The binder covers a helical surface of a four helix bundle protein from Polyangium, where a patch of mostly aliphatic side chains lies beside acidic ones. The binder is a nanobody (VHH) of 117 residues. All complex structures here are predictions, and effects on binding are computed from them, not measured.

Target sequence: MAGDAAGVAEQIERKDSDLARQLRRAMHSVALNTAEGAGNVAGHKRQRYQSALGSACEVLACIQVAQAMRYIGGVDARVLERMDHVIATLGRLVYRRTS

Starting nanobody: QVQLVESGGGLVQAGDSLRLSCAASGRLFRIYKMGWFRQAPGKERERVASIRVLTGRTDYADSVKGRFTISRDNAKRTLYLQMNTLKPEDTAVYYCAAQLYSGAIYWGQGTQVTVSS

Folding the sequences together gives this model.
Amino acid sequence: MAGDAAGVAEQIERKDSDLARQLRRAMHSVALNTAEGAGNVAGHKRQRYQSALGSACEVLACIQVAQAMRYIGGVDARVLERMDHVIATLGRLVYRRTS
Amino acid sequence: QVQLVESGGGLVQAGDSLRLSCAASGRLFRIYKMGWFRQAPGKERERVASIRVLTGRTDYADSVKGRFTISRDNAKRTLYLQMNTLKPEDTAVYYCAAQLYSGAIYWGQGTQVTVSS
């Protein structure tokens, strides 16, 4: 996830450095909270995944803004697929208790 | 919260084309994929076509490949289904659906498509 964000953030930075910074911060937060959720953190696993999902939604919003503003024109489809997969996985982990 | 409103259905003759629209509103950035489903009288609802919102990847039921095209206009937040070379077998109520990253699915109310000989 973090390596994927670096390429997208580089494309954005020339046009809007604040958006690029926000994207990078959000991607780092996804990585850190996902790692803590996967690690042996008793009693806090779901909270960490919820935080990771919130940051992942921010990543998505930043990318959507960048697309709408036309800051990015050629994001590698494989990068987008990995982001899509990570976000979907976090969503399933957070909402696993469905009836 | 996602709301979906379909339009563009109607009565057409076999061989005609028709374009369905689905206007989406609400928290759209959480949508993983959108799609069209259809249900003919006495039959189960079936997937017609889907599109992954972030990547643009599409998938089609075999029965519509080459005739139907799913697309999305990001600026207008609208999902489309272009239906070419319509057959009587395509007669059904067509539903727009959105699946969130959480797995939750939201449905539109449906629009009737009738293809006469």

Numbering is sequential along each chain and follows no antibody scheme. In the starting CDR1, Phe29 rests on target Cys57 and Leu60, Arg30 on Cys57, and Tyr32 on Asp84. In CDR2, Arg52 forms salt bridges with target Glu81 and Asp84, Arg57 pairs with Glu81, and the binder's Leu54 and Thr55 lie against target Leu80 and its neighbors. CDR3 contributes Tyr101 and Ser102. Each step mutates the parent sequence, meaning the best nanobody so far, and is compared with it.

In step 1, the L54W variant is predicted to associate with the target less readily than the parent sequence. Leu54 in CDR2 fits against target Leu60, Leu80 and Asp84, whereas the tryptophan variant cannot be placed reliably. The indole is also hydrophobic, so its bulk or shape is the likelier problem.

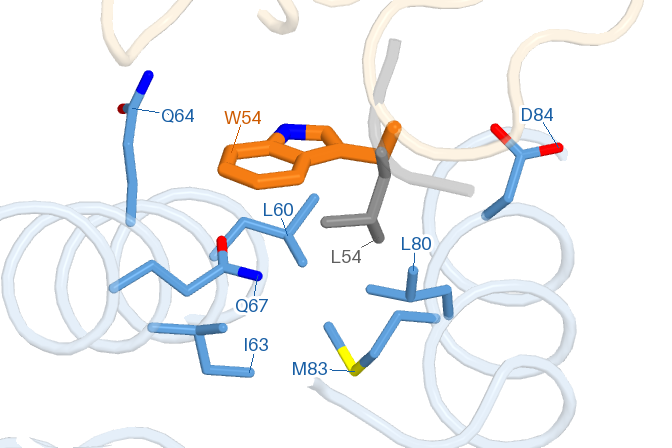
L54W near target Leu60, Leu80 and Asp84, with the old side chain gray, the new one orange and target residues blue. Dashes in these pictures mark polar contacts in a single prediction; the text goes by what most predictions agree on, which may be fewer bonds.

Step 2 tests L54R+Y101H, and predicted binding deteriorates sharply. Tyr101 in CDR3 covers target Leu60, Asp84, Ile87 and Ala88 and hydrogen bonds to Asp84. Histidine has a shorter reach, and arginine at binder position 54 brings charge to a largely nonpolar site. Either could be responsible, and no dependable complex emerges to distinguish them.

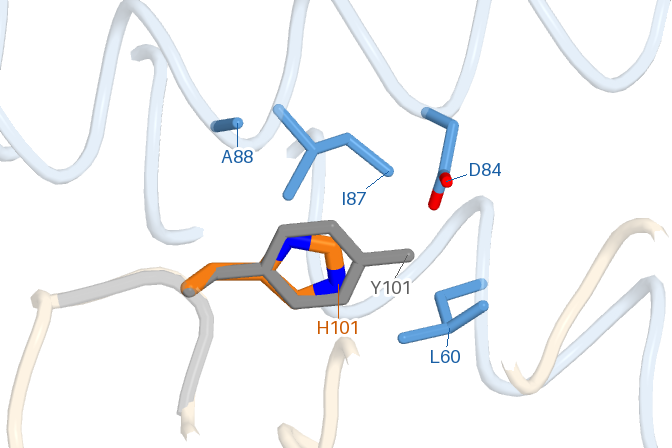
Y101H overlaid on the earlier pose, with target Leu60, Asp84, Ile87 and Ala88.

For F29Y+Y101V, in step 3, we expect weaker binding than for the parent sequence. The CDR1 ring that touches target Cys57 and Leu60 acquires a hydroxyl, while CDR3 loses the ring and hydroxyl that engage Asp84. The variant's position on the target is uncertain, but valine's side chain cannot replace that hydrogen bond.

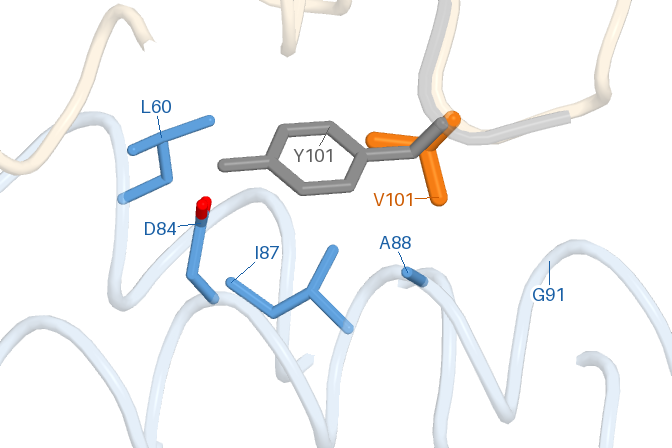
Y101V superimposed on the earlier pose, near target Leu60, Asp84 and Ile87.

In step 4, T55K weakens modelled binding. Thr55 in CDR2 lies against target Leu80, Glu81 and Asp84. Lysine might seem suited to these acidic neighbors, yet it yields no trustworthy bound structure. A compact side chain may matter more here than a complementary charge.

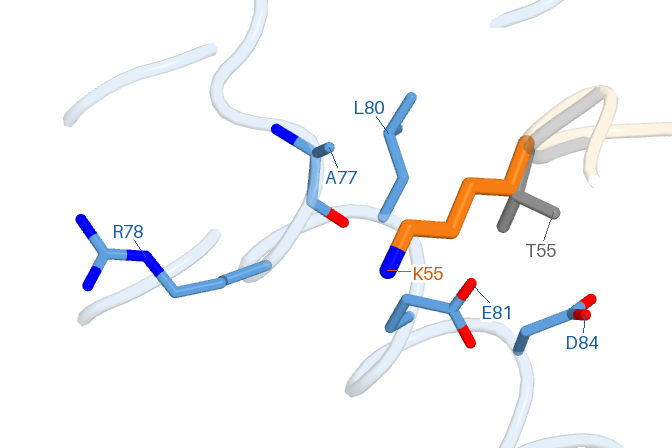
T55K overlaid on the earlier pose, with target Leu80, Glu81 and Asp84.

The F29Y+S102V variant of step 5 is predicted to associate less readily than the parent sequence. It adds polarity beside target Cys57 and Leu60 and removes a hydroxyl from the CDR3 residue that touches target Tyr95. The new contacts are unresolved, and the loss cannot be assigned to either mutation.

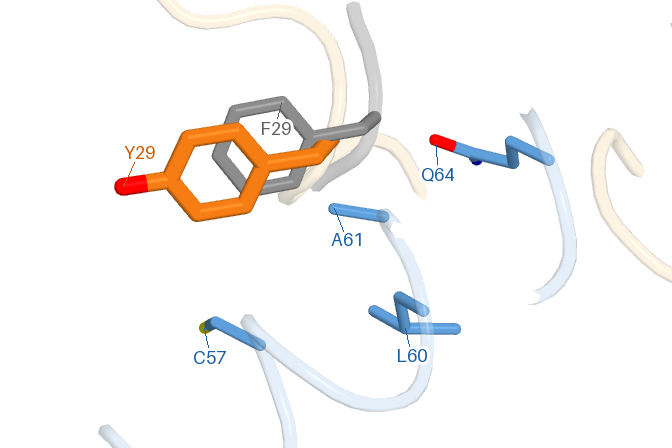
F29Y beside target Cys57, Leu60, Ala61 and Gln64.

Step 6 introduces T55H, and computed binding deteriorates. An imidazole replaces the small threonine next to target Leu80, Glu81 and Asp84, and no well-defined complex results. Since lysine and histidine differ chemically but are both larger than threonine, limited room is a plausible shared cause.

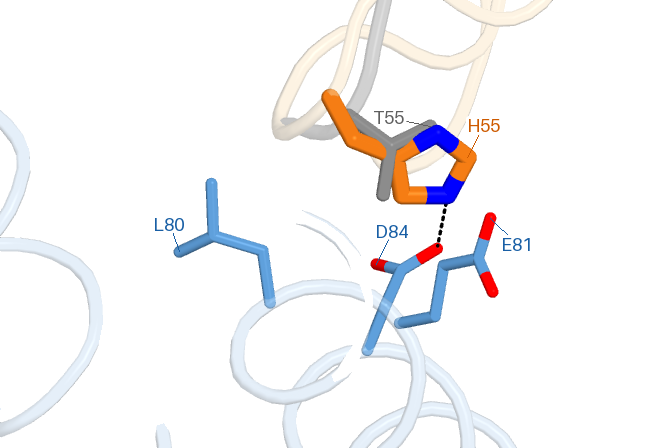
T55H beside target Leu80, Glu81 and Asp84.

For F29V, in step 7, we expect stronger binding than for the parent sequence. Phe29 touches target Cys57 and Leu60, whereas Val29 sits on Leu60 and Ala61 and forms a backbone hydrogen bond to Gln64. The smaller side chain may let the CDR1 main chain approach the helix while keeping nonpolar contact. F29V is carried forward.

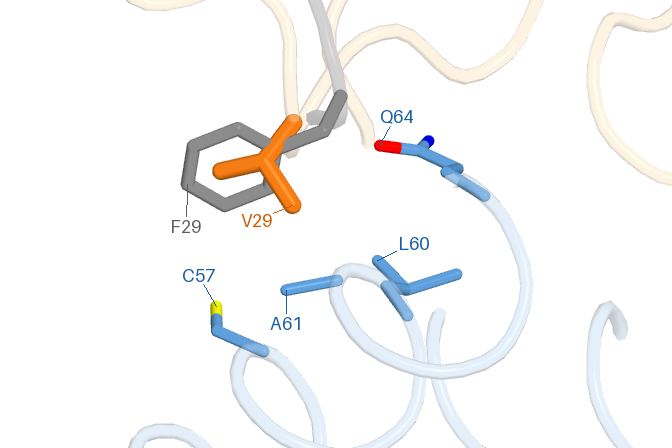
F29V with target Cys57, Leu60, Ala61 and Gln64.

In step 8, L28N greatly weakens predicted binding. Leu28 in CDR1 has no persistent contact with the target, and the asparagine variant has no reliable placement, so contacts do not explain the result. The leucine may help to shape the loop.

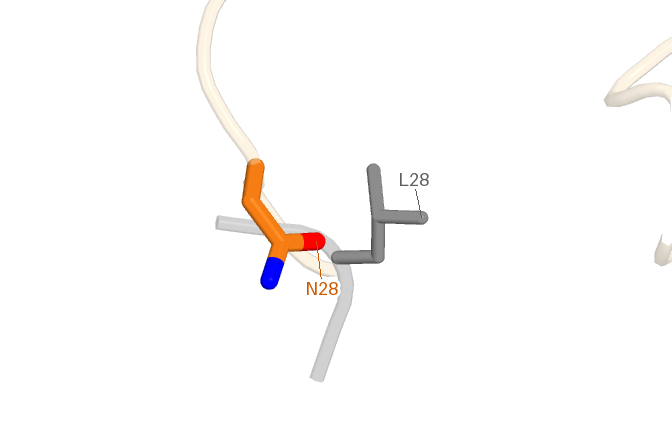
L28N, with no target residue close enough to be drawn.

The Y101R variant of step 9 is predicted to associate far less readily than the parent sequence. Arginine could in principle pair with target Asp84, but no credible complex is obtained. Charge appears to be a poor substitute for a ring that covers target Leu60, Ile87 and Ala88 while presenting a hydroxyl to the aspartate.

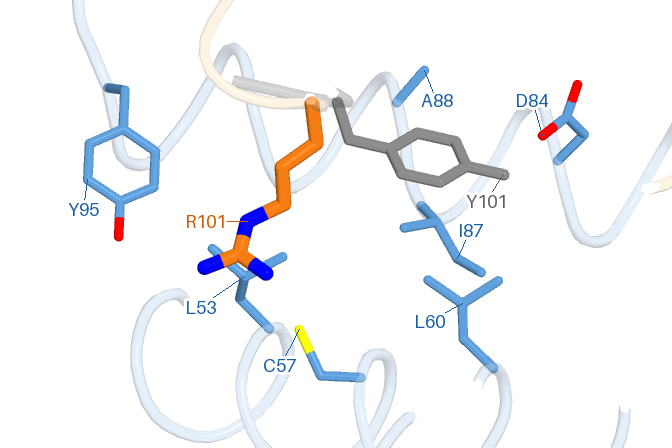
Y101R laid onto the earlier pose, near target Leu60, Asp84, Ile87 and Ala88.

Step 10 tests V29L, and modelled binding deteriorates. Val29 contacts target Leu60 and Ala61, with its backbone bonded to Gln64, while the arrangement with leucine is uncertain. Both leucine and phenylalanine fare worse than valine, suggesting that this CDR1 site prefers a compact hydrophobic residue.

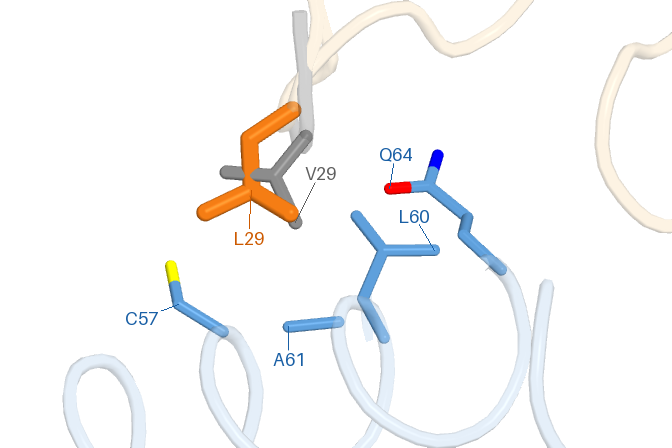
V29L beside target Cys57, Leu60, Ala61 and Gln64.

For Y32L+L54F, in step 11, we expect much weaker binding than for the parent sequence. There, Tyr32 in CDR1 touches target Asp84, and Leu54 in CDR2 meets Leu80 and Asp84 and makes a backbone hydrogen bond to Gln67. The mutations remove a ring from one loop and add one to the other. Either may disturb the fit, but the variant's geometry is too uncertain to tell.

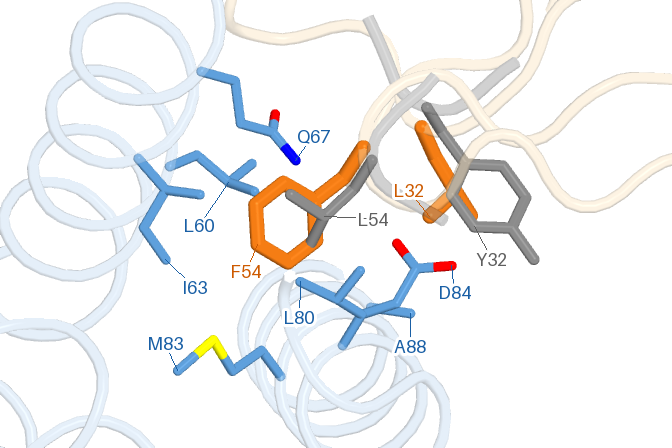
Y32L+L54F with target Leu60, Gln67, Leu80 and Asp84.

In step 12, R30M greatly strengthens predicted binding. Arg30 in CDR1 touches only target Cys57, whereas Met30 also reaches Leu53 and Leu60. This stretch of helix is nonpolar, and a flexible, uncharged side chain can probably cover it without the cost of partly burying a guanidinium group. R30M joins F29V in the parent sequence.

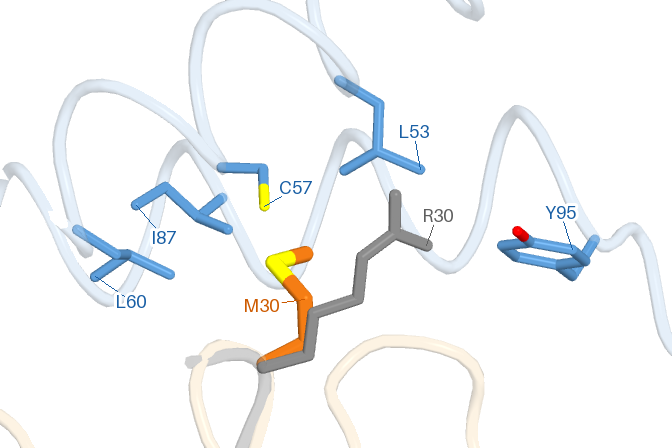
R30M with target Leu53, Cys57 and Leu60.

The Y101S variant of step 13 is predicted to associate far less readily than the parent sequence, and its bound orientation is unclear. Serine keeps a hydroxyl but is probably too short to reach target Asp84 while covering Leu60, Ile87 and Ala88. Together with Y101R, this suggests that hydrogen-bonding capacity alone is insufficient.

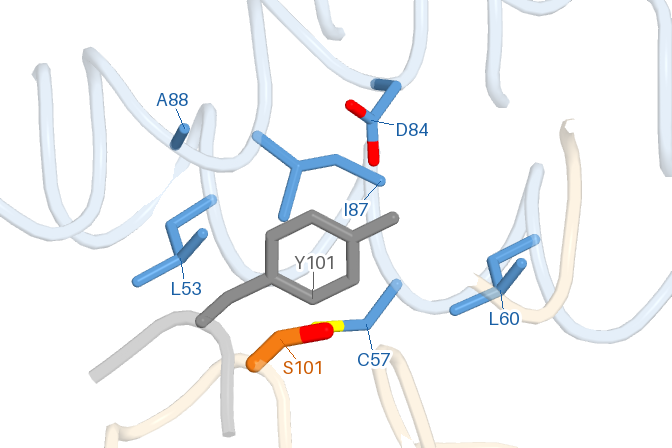
Y101S near target Leu60, Asp84, Ile87 and Ala88.

Step 14 introduces V29L+S102F, and computed binding deteriorates sharply. Val29, which now touches target Ala61, gives way to a leucine that also touches Leu60 but lacks the backbone hydrogen bond to Gln64. In CDR3, Phe102 keeps the serine's contact with target Tyr95 and adds Gly91. Elsewhere, binder Met30 loses target Leu53 and Leu60, and binder Thr55 loses Asp84. The larger side chains may gain local contacts by displacing the rest of the interface, although their separate effects are unknown.

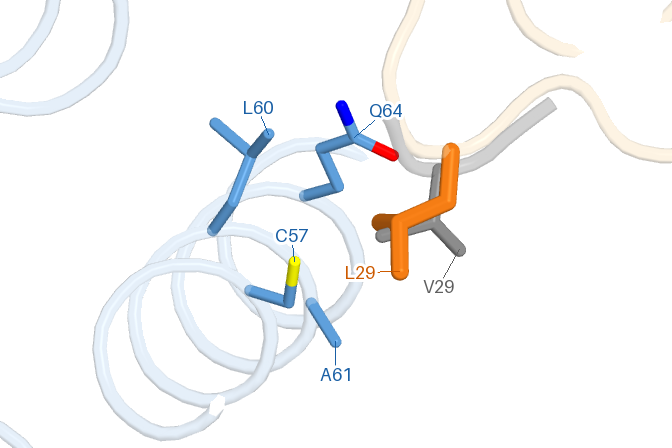
V29L shown with target Cys57, Leu60, Ala61 and Gln64.

For Y32S+L100F, in step 15, we expect stronger binding than for the parent sequence. The contacts do not account for this. Ser32 in CDR1 gives up the tyrosine's contact with target Asp84, neither leucine nor phenylalanine at CDR3 position 100 consistently touches the target, and binder Arg52 loses its salt bridge to Glu81. An indirect effect on loop shape is possible, but neither mutation can be credited alone. Both are carried forward.

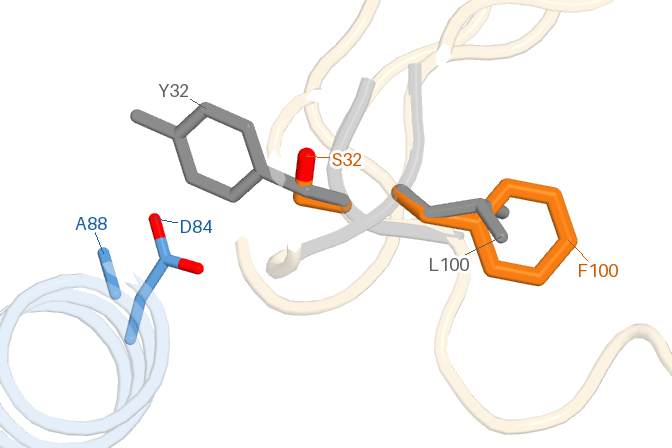
Y32S+L100F with target Asp84 and Ala88.

In step 16, L54S+R57F greatly weakens modelled binding. In the parent sequence, Leu54 now nestles among target Leu60, Ile63, Leu80, Met83 and Asp84, while binder Arg57 pairs with Glu81. The variant cannot be positioned with confidence. These CDR2 mutations remove both nonpolar bulk and a positive charge, and either loss could matter.

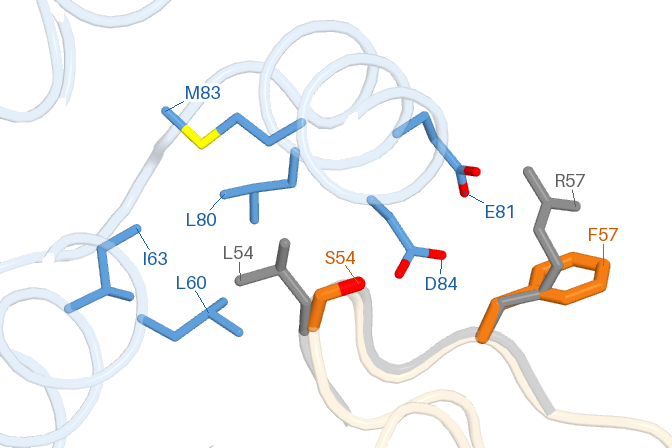
L54S+R57F overlaid on the earlier pose, with target Leu60, Leu80, Glu81 and Asp84.

The L54F variant of step 17 is predicted to associate far less readily than the parent sequence. Like leucine, Phe54 touches target Leu60, Ile63, Leu80, Met83 and Asp84, and binder Thr55 even gains a hydrogen bond to Glu81, so the contacts leave the decline unexplained. As with tryptophan, a rigid ring may fit this site less well than a branched aliphatic chain.

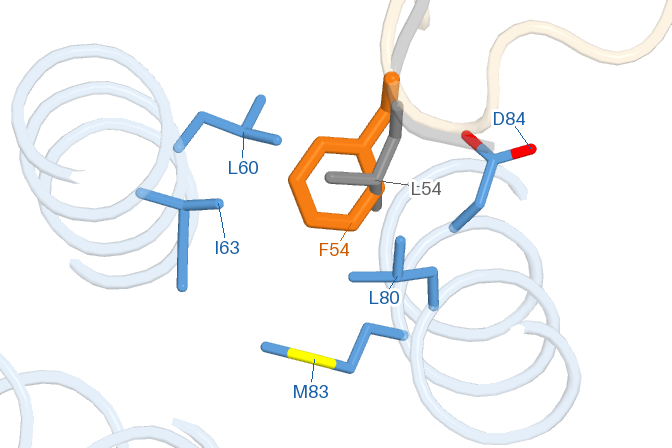
L54F among target Leu60, Ile63, Leu80, Met83 and Asp84.

Step 18 tests V29L+R52K, and predicted binding deteriorates. Lys52 in CDR2 preserves the arginine's salt bridge to target Asp84. Leu29 in CDR1 adds target Cys57 to its contacts with Leu60 and Ala61, but the backbone bond to Gln64 is again missing, as is the contact of binder Thr55 with Asp84. Since V29L is unfavorable alone, it may account for the decline, and the effect of R52K remains open.

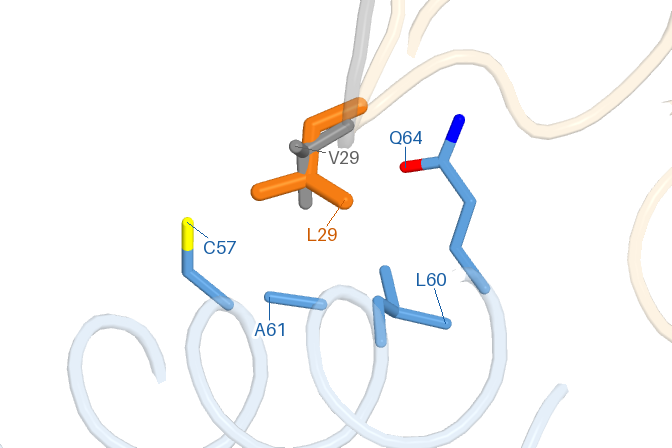
V29L next to target Cys57, Leu60, Ala61 and Gln64.

For L54M+Y101I, in step 19, we expect much weaker binding than for the parent sequence. Methionine lacks the branched shape that Leu54 presents to target Leu60, Ile63, Leu80 and Met83, and isoleucine lacks the hydroxyl that Tyr101 offers Asp84. No reliable structure separates the two effects, but keeping both positions hydrophobic appears not to be enough.

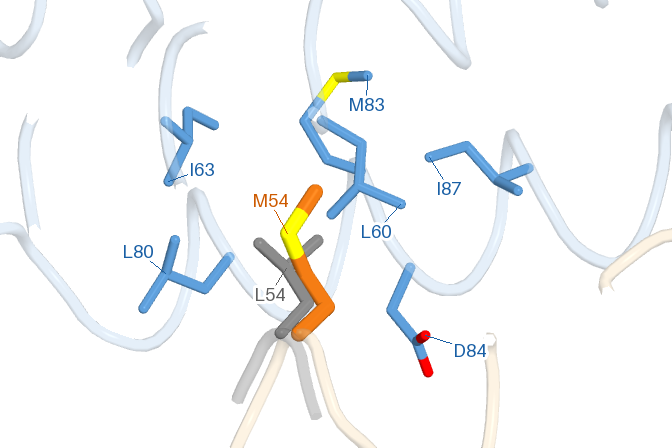
L54M among target Leu60, Ile63, Leu80 and Met83.

The best design overall is the one from step 15, F29V+R30M+Y32S+L100F. It is predicted to bind far better than the starting nanobody, and its interface is modelled with confidence.

Final nanobody: QVQLVESGGGLVQAGDSLRLSCAASGRLVMISKMGWFRQAPGKERERVASIRVLTGRTDYADSVKGRFTISRDNAKRTLYLQMNTLKPEDTAVYYCAAQFYSGAIYWGQGTQVTVSS

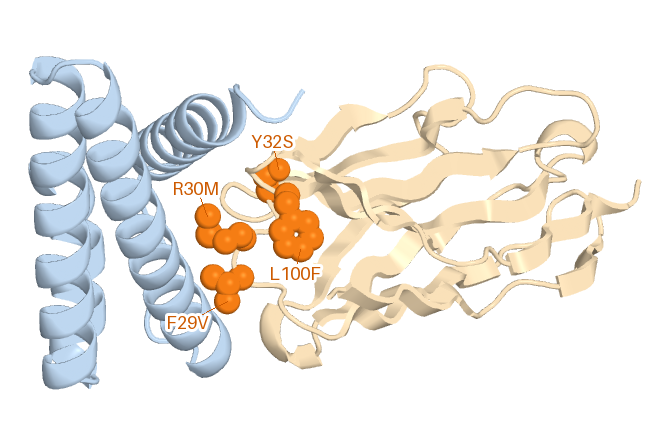
The final complex, with the target pale blue, the binder pale orange and the side chains that differ from the start as orange spheres.

The predictions favor a binder that surrounds target Leu60 with well-fitted nonpolar side chains from all three loops. In CDR1, this means a compact valine at position 29, whose backbone bonds to target Gln64, and a flexible methionine at position 30 across target Leu53, Cys57 and Leu60. In CDR2, leucine is preferred at position 54, against target Ile63, Leu80 and Met83. In CDR3, tyrosine is preferred at position 101, where it covers target Ile87 and Ala88 and hydrogen bonds to Asp84.

At the acidic edge, the favored design pairs binder Arg52 with target Asp84 and binder Arg57 with target Glu81, and it keeps a small Thr55 nearby. It also retains Ser102 against target Tyr95 and carries the binder's Ser32 and Phe100 together, although neither steadily touches the target. The predictions argue against larger residues at binder positions 29 and 55, aromatic rings at 54, a return to arginine at 30, and replacement of Tyr101. They also disfavor asparagine in place of binder Leu28, which indicates that a loop residue outside the contact surface is not necessarily free to change.